Engineer: The target is the REDY-like protein HapK from Pseudomonadota.

Target sequence: MPKFLLIAINGPTDGEGDEAAYNEWYDQVHAVDLMSVEGARSVRRFKVEAQNRIDKPYVNVTEIEGESAEAVMKELAEKASTFSDKIDRSSSVFILGREITKSV

Starting binder: SAEEERRLQIMMEFYQLFLEVVSAAKRVMKDPGSKKKLEKFEAAVEKLVEYAEEVEAEGGYEDIVAFYMDLAEKVEAKVEKAIKKYEASQ

This is the structural model for those sequences.
């Protein structure tokens, strides 16, 4: 089964105090909902310590198995109703990468 | 191929726009009396529809458009239901 990473780079959408609410929501609600996506295997979250192009404070990495990138995108979209109320969506960065293996 | 890459690019752009619709919808449903939040929801939907029109003009991606527009219609219905419930309680 092909394996993919969905990489989401974003942060809180609201003013003062919202970072704590954003992280709590992400950990308690969004990570759980991401794990409900067909083929999801892990969700790992990172605080950005350094960057040069993408001025956002948090990275989420979701490992997803699926038959194709399109199938994975459809599963994500169908589950998306739970993804969104604490994120600055206008500036989010999304990358879907397929795992590849180099020959030895 | 370039065609497969364009197809996935369209799906990713739609995904971004749809997440904005969902985010705005949840805010309206939590505060259904807010005209400001409703206006933001309507603006998010308008951006999605405008992109759908651009993609339709390109041609060949009608299945992607139908898929995301069906999802957006379901979200709009939930928002409408929440507003009607709020209005009935006033």
């Amino acid at each position: 089964m092909p394996k993919f990473l969905l990489i989401a780079i974003n942060g809180p959408t609201d003013g003062e105090g919202d970072e704590a609410a954003y992280n709590e929501w992400y950990d308690q609600v969004h990570a759980v909902d991401l794990m409900s996506v067909e083929g999801a295997r892990s969700v790992r979250r990172f605080k950005v310590e350094a960057q040069n192009r993408i001025d956002k404070p948090y990275v989420n990495v979701t490992e997803i198995e699926g038959e194709s990138a399109e199938a994975v995108m459809k599963e994500l979209a169908e589950k998306a109703s739970t993804f969104s109320d604490k994120i600055d969506r206008s500036s989010s960065v999304f990358i879907l990468g397929r795992e590849i293996t180099k020959s030895v | 191929s370039a065609e497969e890459e364009r197809r996935l690019q369209i799906m990713m752009e739609f995904y971004q726009l749809f997440l904005e619709v969902v985010s705005a919808a949840k805010r309206v449903m939590k505060d259904p009396g807010s005209k400001k939040k409703l206006e933001k929801f309507e603006a998010a939907v308008e951006k999605l529809v405008e992109y759908a029109e651009e993609v339709e003009a390109e041609g060949g991606y009608e299945d992607i458009v139908a898929f995301y527009m069906d999802l957006a219609e379901k979200v709009e219905a939930k928002v409408e239901k929440a507003i009607k419930k709020y209005e009935a309680s006033q």

Analyst: All structures and binding effects here are computed predictions, not experimental measurements.

Engineer: Binder R7 forms a salt bridge with target E70, and F67 rests on target K74, A77 and E78. What does R7L+F67I do?

Analyst: It underperforms in silico, so the starting binder remains the template. The bridge disappears and I67 finds no steady partner; either loss could be responsible.

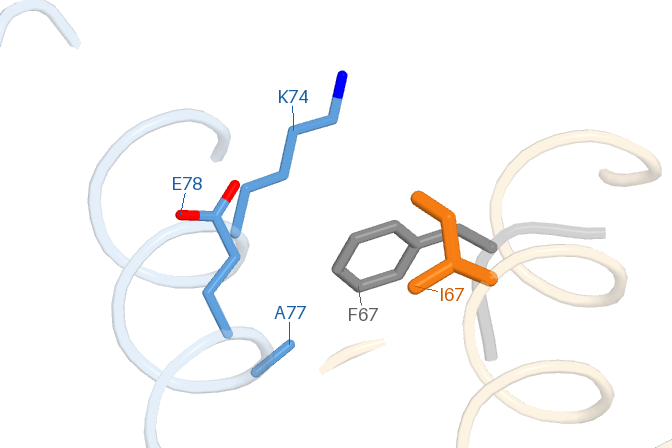
F67I is shown beside target K74, A77 and E78, with the old side chain gray, the new orange and target residues blue. Dashes in these pictures mark polar contacts in a single prediction; the text follows the consensus of the predictions, so the two can differ.

Engineer: And V22A+R27Q? V22 contacts target S81, while R27 grazes target D85, K86 and I87.

Analyst: The prediction is about level, so the template stays. A22 makes little contact, but Q27 hydrogen-bonds to target D85, perhaps compensating.

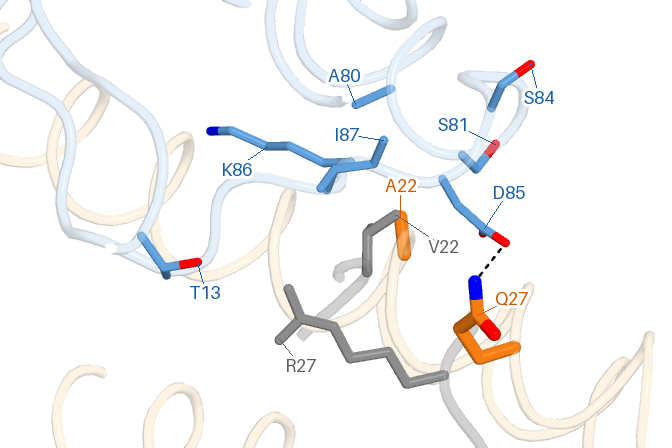
V22A+R27Q appears near target S81, D85 and K86.

Engineer: Y15K+R27S changes R27 again, plus a tyrosine lying against target M73, L76, A77 and F94.

Analyst: That candidate is expected to hurt badly. The binder docks differently, with K15 pairing with target D33 and S27 lacking steady contact. A charge probably suits the tyrosine's nonpolar patch poorly.

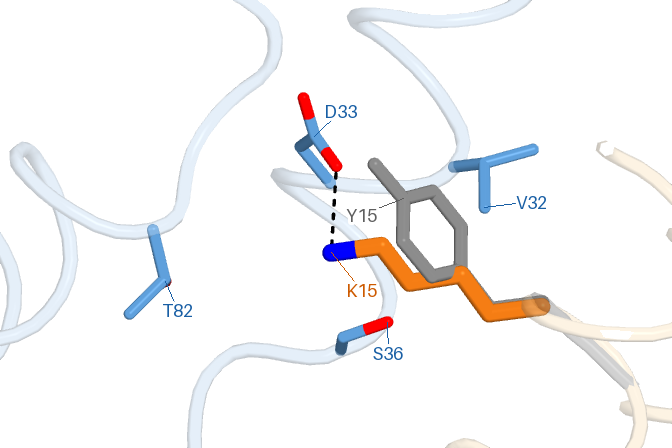
Y15K is shown near target V32 and D33, with the old binder overlaid on the new pose.

Engineer: What about K26D+K84A? K26 bonds to target S81's backbone and touches D85; binder K84 has no steady contact.

Analyst: It outperforms in silico and becomes the template. D26 only brushes target S84 and D85, and A84 stays free. Binder K30 loses its bridge to target D85, but M12 gains target L96 and Q16 bonds to target S92's backbone, so the benefit may be indirect.

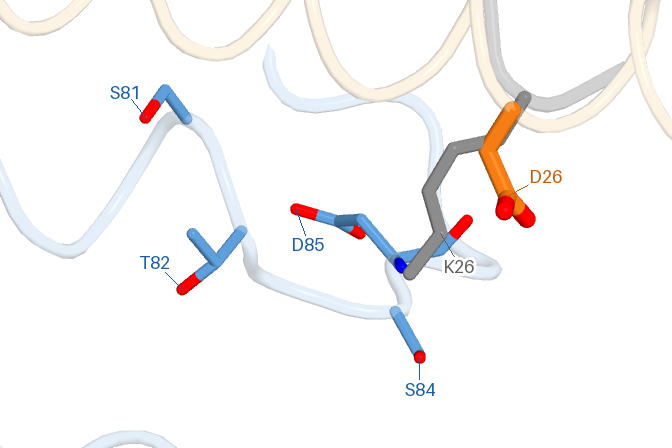
K26D sits beside target S81, S84 and D85.

Engineer: Here F18 contacts target A80 and S81, and E20 contacts target R89. How does F18L+E20Q fare?

Analyst: This pair is expected to help and is carried forward. L18 meets target A77, while Q20 skims target S91. Binder L19, V22 and R27 gain contacts with target F83, S81 and K86 respectively, suggesting the first helix settles better.

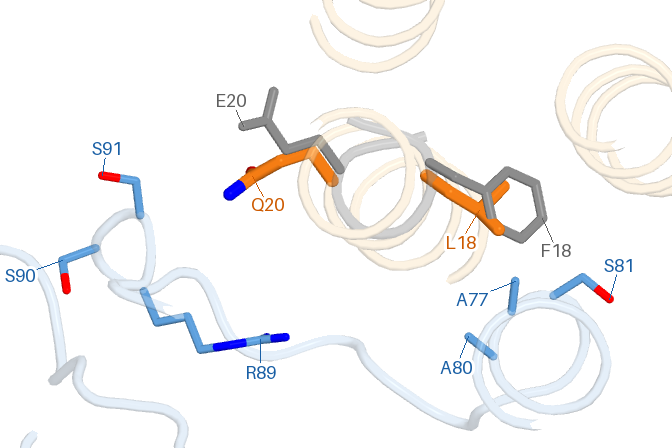
F18L+E20Q is drawn with target A77, A80, S81, R89 and S91.

Engineer: S23 now hydrogen-bonds to target D85 and I87, and R27 to target K86's backbone. What happens with S23Y+R27Y?

Analyst: The candidate underperforms in silico, although Y23 bonds to target R89 and Y27 to target I87 and D88. The contacts alone don't explain the decline.

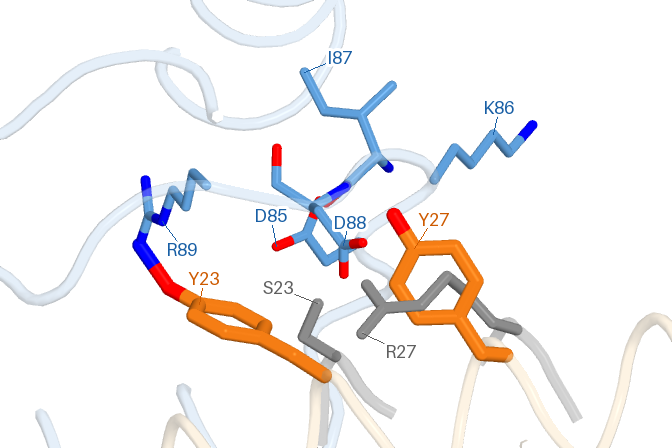
S23Y+R27Y lies along the target loop from D85 to R89.

Engineer: And Q16Y+L71S? Q16 bonds to target S92's backbone; L71 leans on target A77, E78 and S81.

Analyst: These substitutions are expected to hurt. Y16 keeps its neighbors without the hydrogen bond, S71 hardly reaches the target, and binder Y15 and L18 lose target A77. Both polar and nonpolar losses may contribute.

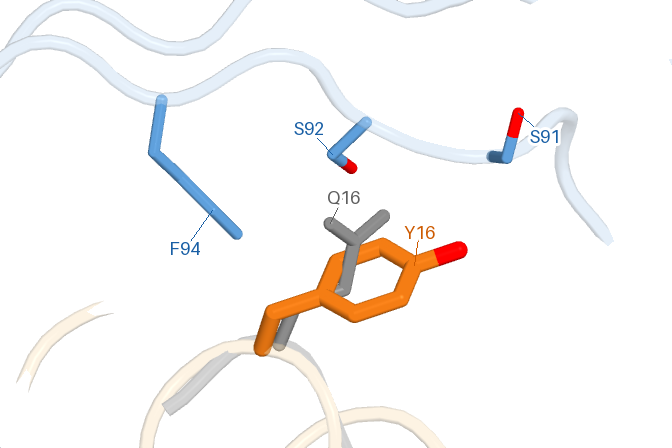
Q16Y faces target S91, S92 and F94.

Engineer: V22L+F67V replaces the valine touching target S81 and F83, and the ring over target K74, A77 and E78.

Analyst: In silico, it underperforms by a wide margin. L22 trades target F83 for A80, V67 disengages, and binder S23 and R27 lose some loop packing. Leucine may crowd its site while valine falls short.

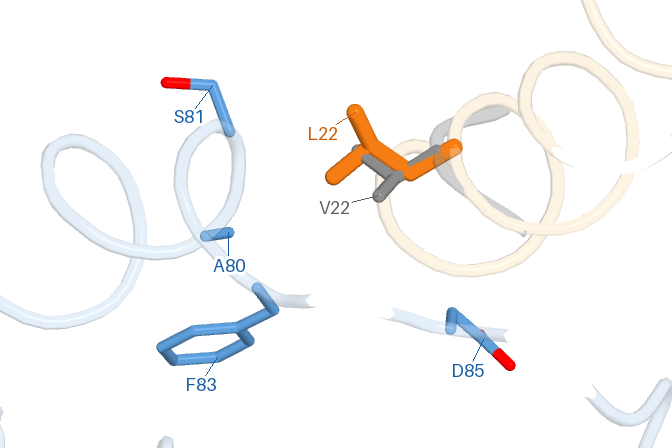
V22L appears with target A80, S81 and F83.

Engineer: What of M11F+F67L, changing that same ring and a methionine against target E70, M73 and K74?

Analyst: Little change is expected, and the template stands. F11 keeps those partners, while L67 grazes target K74 and E78. The ring at 67 seems dispensable, at least alongside F11.

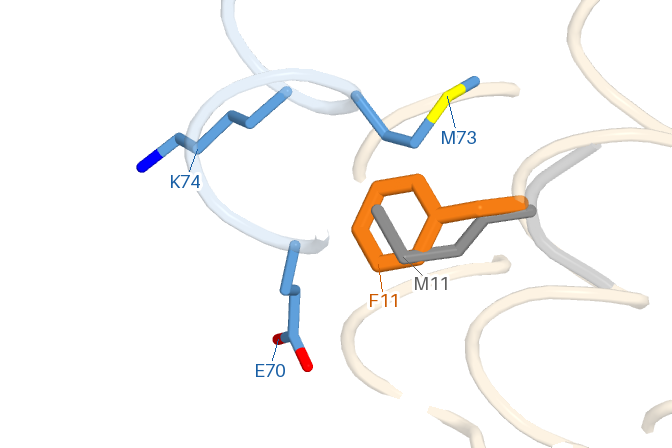
M11F lies beside target E70, M73 and K74.

Engineer: M12 nestles among target L6, M73, F94 and L96, and V75 touches target S81. How about M12Y+V75Y?

Analyst: It is expected to hurt severely. Y75 bonds to target S81's backbone, but Y12 retains only target F94, which binder Q16 and L19 lose. Tyrosine may be too bulky or polar for position 12.

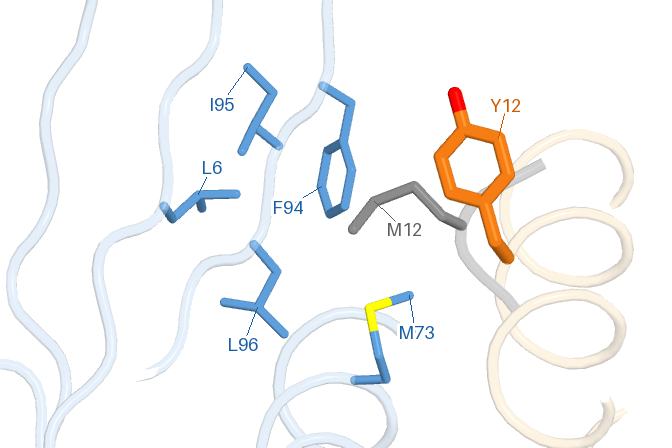
M12Y is shown with target L6, M73, F94 and L96.

Engineer: And D26Q+Y68F? In this template D26 bonds to the backbone of target D85 and K86, and Y68 contacts target A77.

Analyst: This one underperforms in silico. F68 keeps its contact, while Q26 bonds to the backbone of target F83 and D85. Binder V22, R27 and L71 lose some packing, possibly because the longer glutamine shifts the loop.

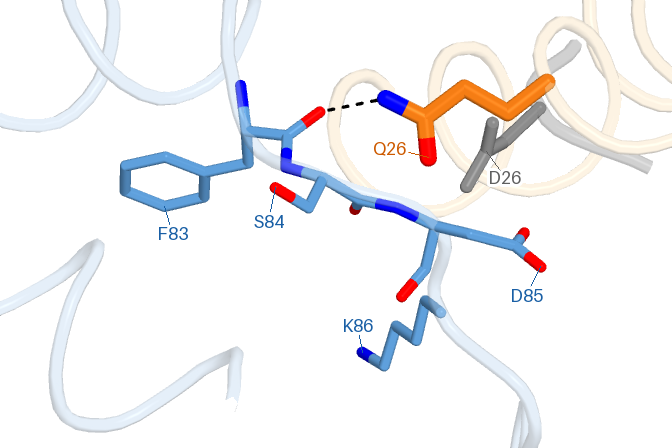
D26Q adjoins target F83, S84, D85 and K86.

Engineer: R7A+K78A changes the arginine bridging to target E70 and a lysine skimming target S81 and T82.

Analyst: The pair is expected to hurt. Neither alanine holds a contact, and the missing salt bridge is the likelier cause.

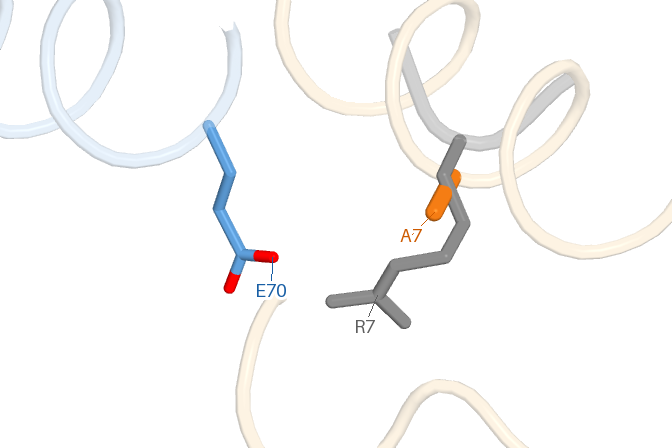
R7A is drawn opposite target E70.

Engineer: L19 rests on target F83 and F94, and R27 on target K86 and D88. What does L19E+R27A give?

Analyst: It underperforms the template in silico. E19 gains a salt bridge with target R89 and a hydrogen bond to S92 but leaves F83, and binder A27 disengages. The new polar contacts apparently cannot repay those losses.

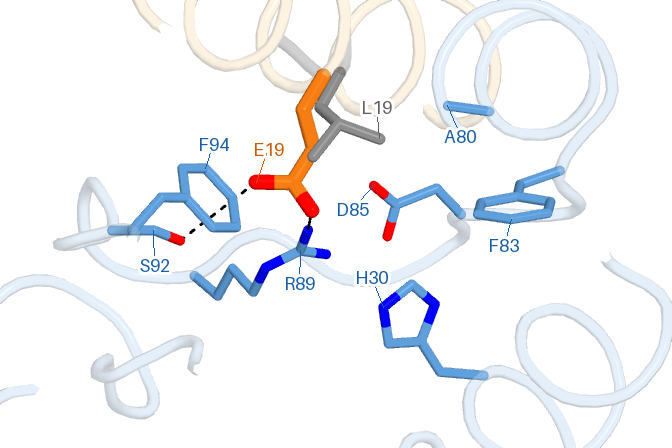
L19E sits among target F83, R89, S92 and F94.

Engineer: What about M12L+Y68R, at the methionine in the target's nonpolar patch and the tyrosine on target A77?

Analyst: It comes out roughly even in silico and is not kept. L12 retains only target M73, and R68 makes glancing contacts. Binder Y15 picks up target L6, which may offset the losses.

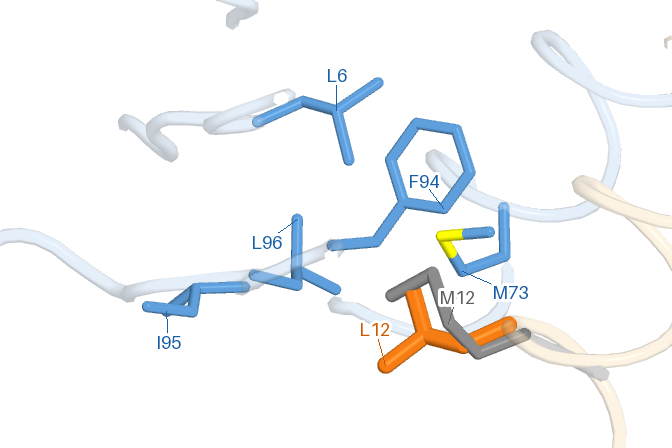
M12L appears near target L6, M73, F94 and L96.

Engineer: D26N+Y68R pairs that tyrosine substitution with one at the aspartate bonding to target D85 and K86.

Analyst: No real difference is predicted, so the template holds. N26 bonds to the backbone of target F83 and D85, and R68 again touches lightly. Since glutamine made those bonds too, length may matter more than charge at 26.

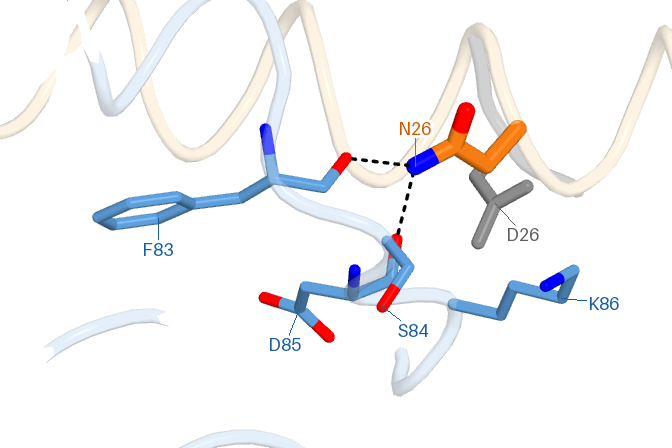
D26N is shown beside target F83, D85 and K86.

Engineer: And L18F+L71V? Both leucines contact target A77, and L71 also reaches target E78 and S81.

Analyst: Together they are expected to hurt. F18 returns to target A80 and S81, V71 loses steady contact, and binder V22 leaves target F83. Leucine plausibly fits both sites better.

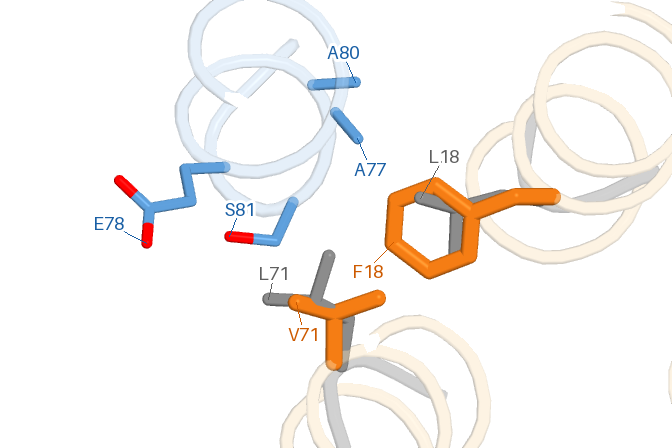
L18F+L71V faces target A77, E78, A80 and S81.

Engineer: How does Y68N+K78R do, given Y68 on target A77 and K78 brushing target S81 and T82?

Analyst: It about matches the template in silico and is set aside. N68 scarcely meets target A77, while R78 bonds to target S81's backbone, perhaps an even trade.

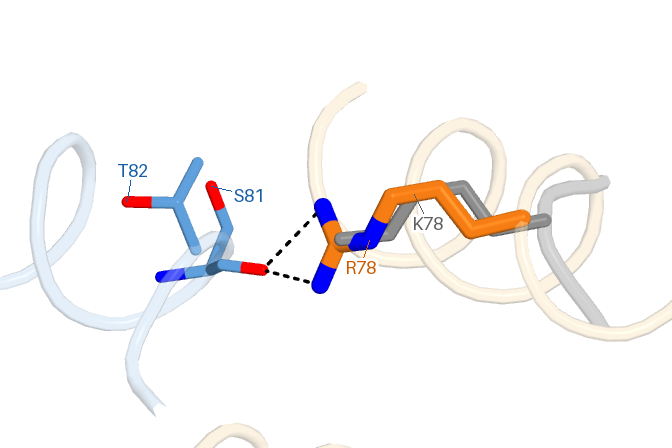
K78R lies near target S81 and T82.

Engineer: Binder R7 pairs with target E70, and V22 sits against target S81 and F83. What comes of R7N+V22L?

Analyst: It is expected to hurt. N7 loses the salt bridge, and L22 contacts target A80, S81 and K86 but not F83. Binder R27 gains a bridge to target D88, yet binder L19, S23 and R27 each lose some loop packing, again suggesting that leucine crowds position 22.

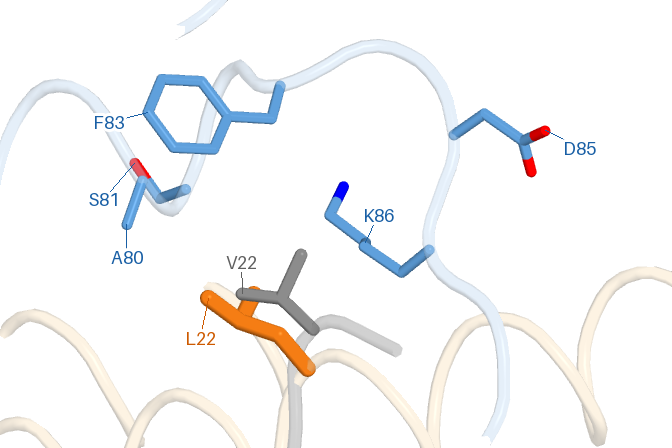
V22L is shown among target A80, S81, F83 and K86.

Engineer: R27L+F67T replaces the arginine bonded to target K86's backbone and the ring on target K74, A77 and E78.

Analyst: The candidate underperforms in silico. L27 touches target K86 without the bond, T67 has no steady partner, and binder Y15 and L18 lose target A77. Either substitution could be loosening the fit.

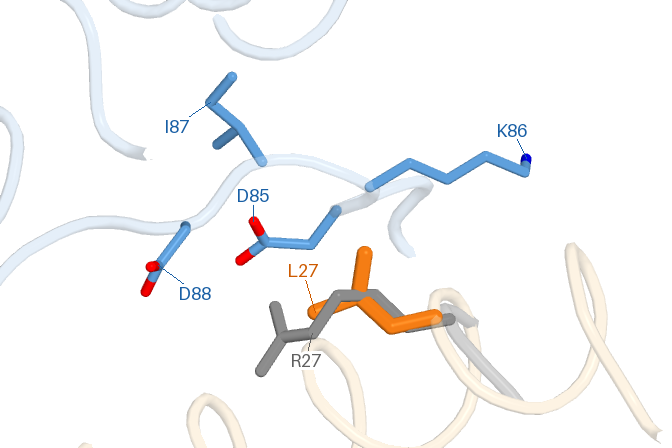
R27L is drawn with target K86, I87 and D88.

Engineer: Which design is best overall?

Analyst: The template carrying F18L+E20Q+K26D+K84A, which far outperforms the starting binder in silico and has a confidently predicted interface.

Final binder: SAEEERRLQIMMEFYQLLLQVVSAADRVMKDPGSKKKLEKFEAAVEKLVEYAEEVEAEGGYEDIVAFYMDLAEKVEAKVEKAIAKYEASQ

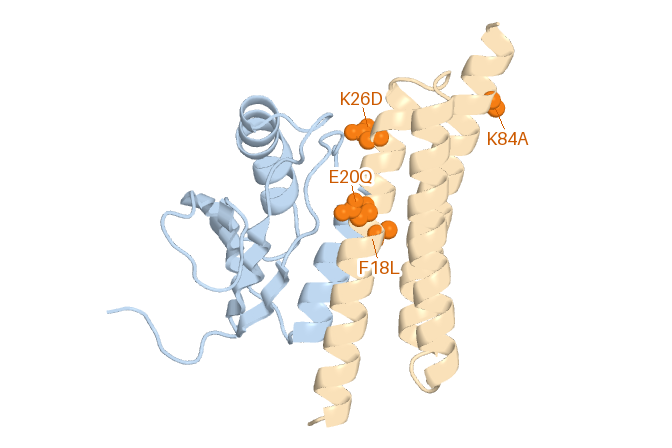
The whole final complex is shown with the target pale blue, the binder pale orange and the side chains that differ from the start as orange spheres.

Engineer: What does this target want from a binder?

Analyst: The predictions favor a nonpolar core on the binder's first helix, with M11, M12, Y15, L18 and L19 covering the patch around target M73, A77, F83 and F94, and a compact valine at 22. On the third helix, F67 and L71 are large enough to reach the target helix around A77.

At the edges they favor polar side chains: arginine at 7 for target E70, glutamine at 16 for target S92's backbone, and serine at 23, a short aspartate or asparagine at 26 and arginine at 27 along the target loop from D85 to D88. Binder position 68 appears tolerant, and phenylalanine at 11 or leucine at 12 seems acceptable.

They disfavor charge at binder positions 15 and 19, tyrosine at 12, leucine at 22, losing the arginine at 7, and small or beta-branched side chains at 67 and 71. Extra hydrogen bonds do not reliably make up for lost packing. Because every candidate changes two residues, each preference for a single position remains an inference.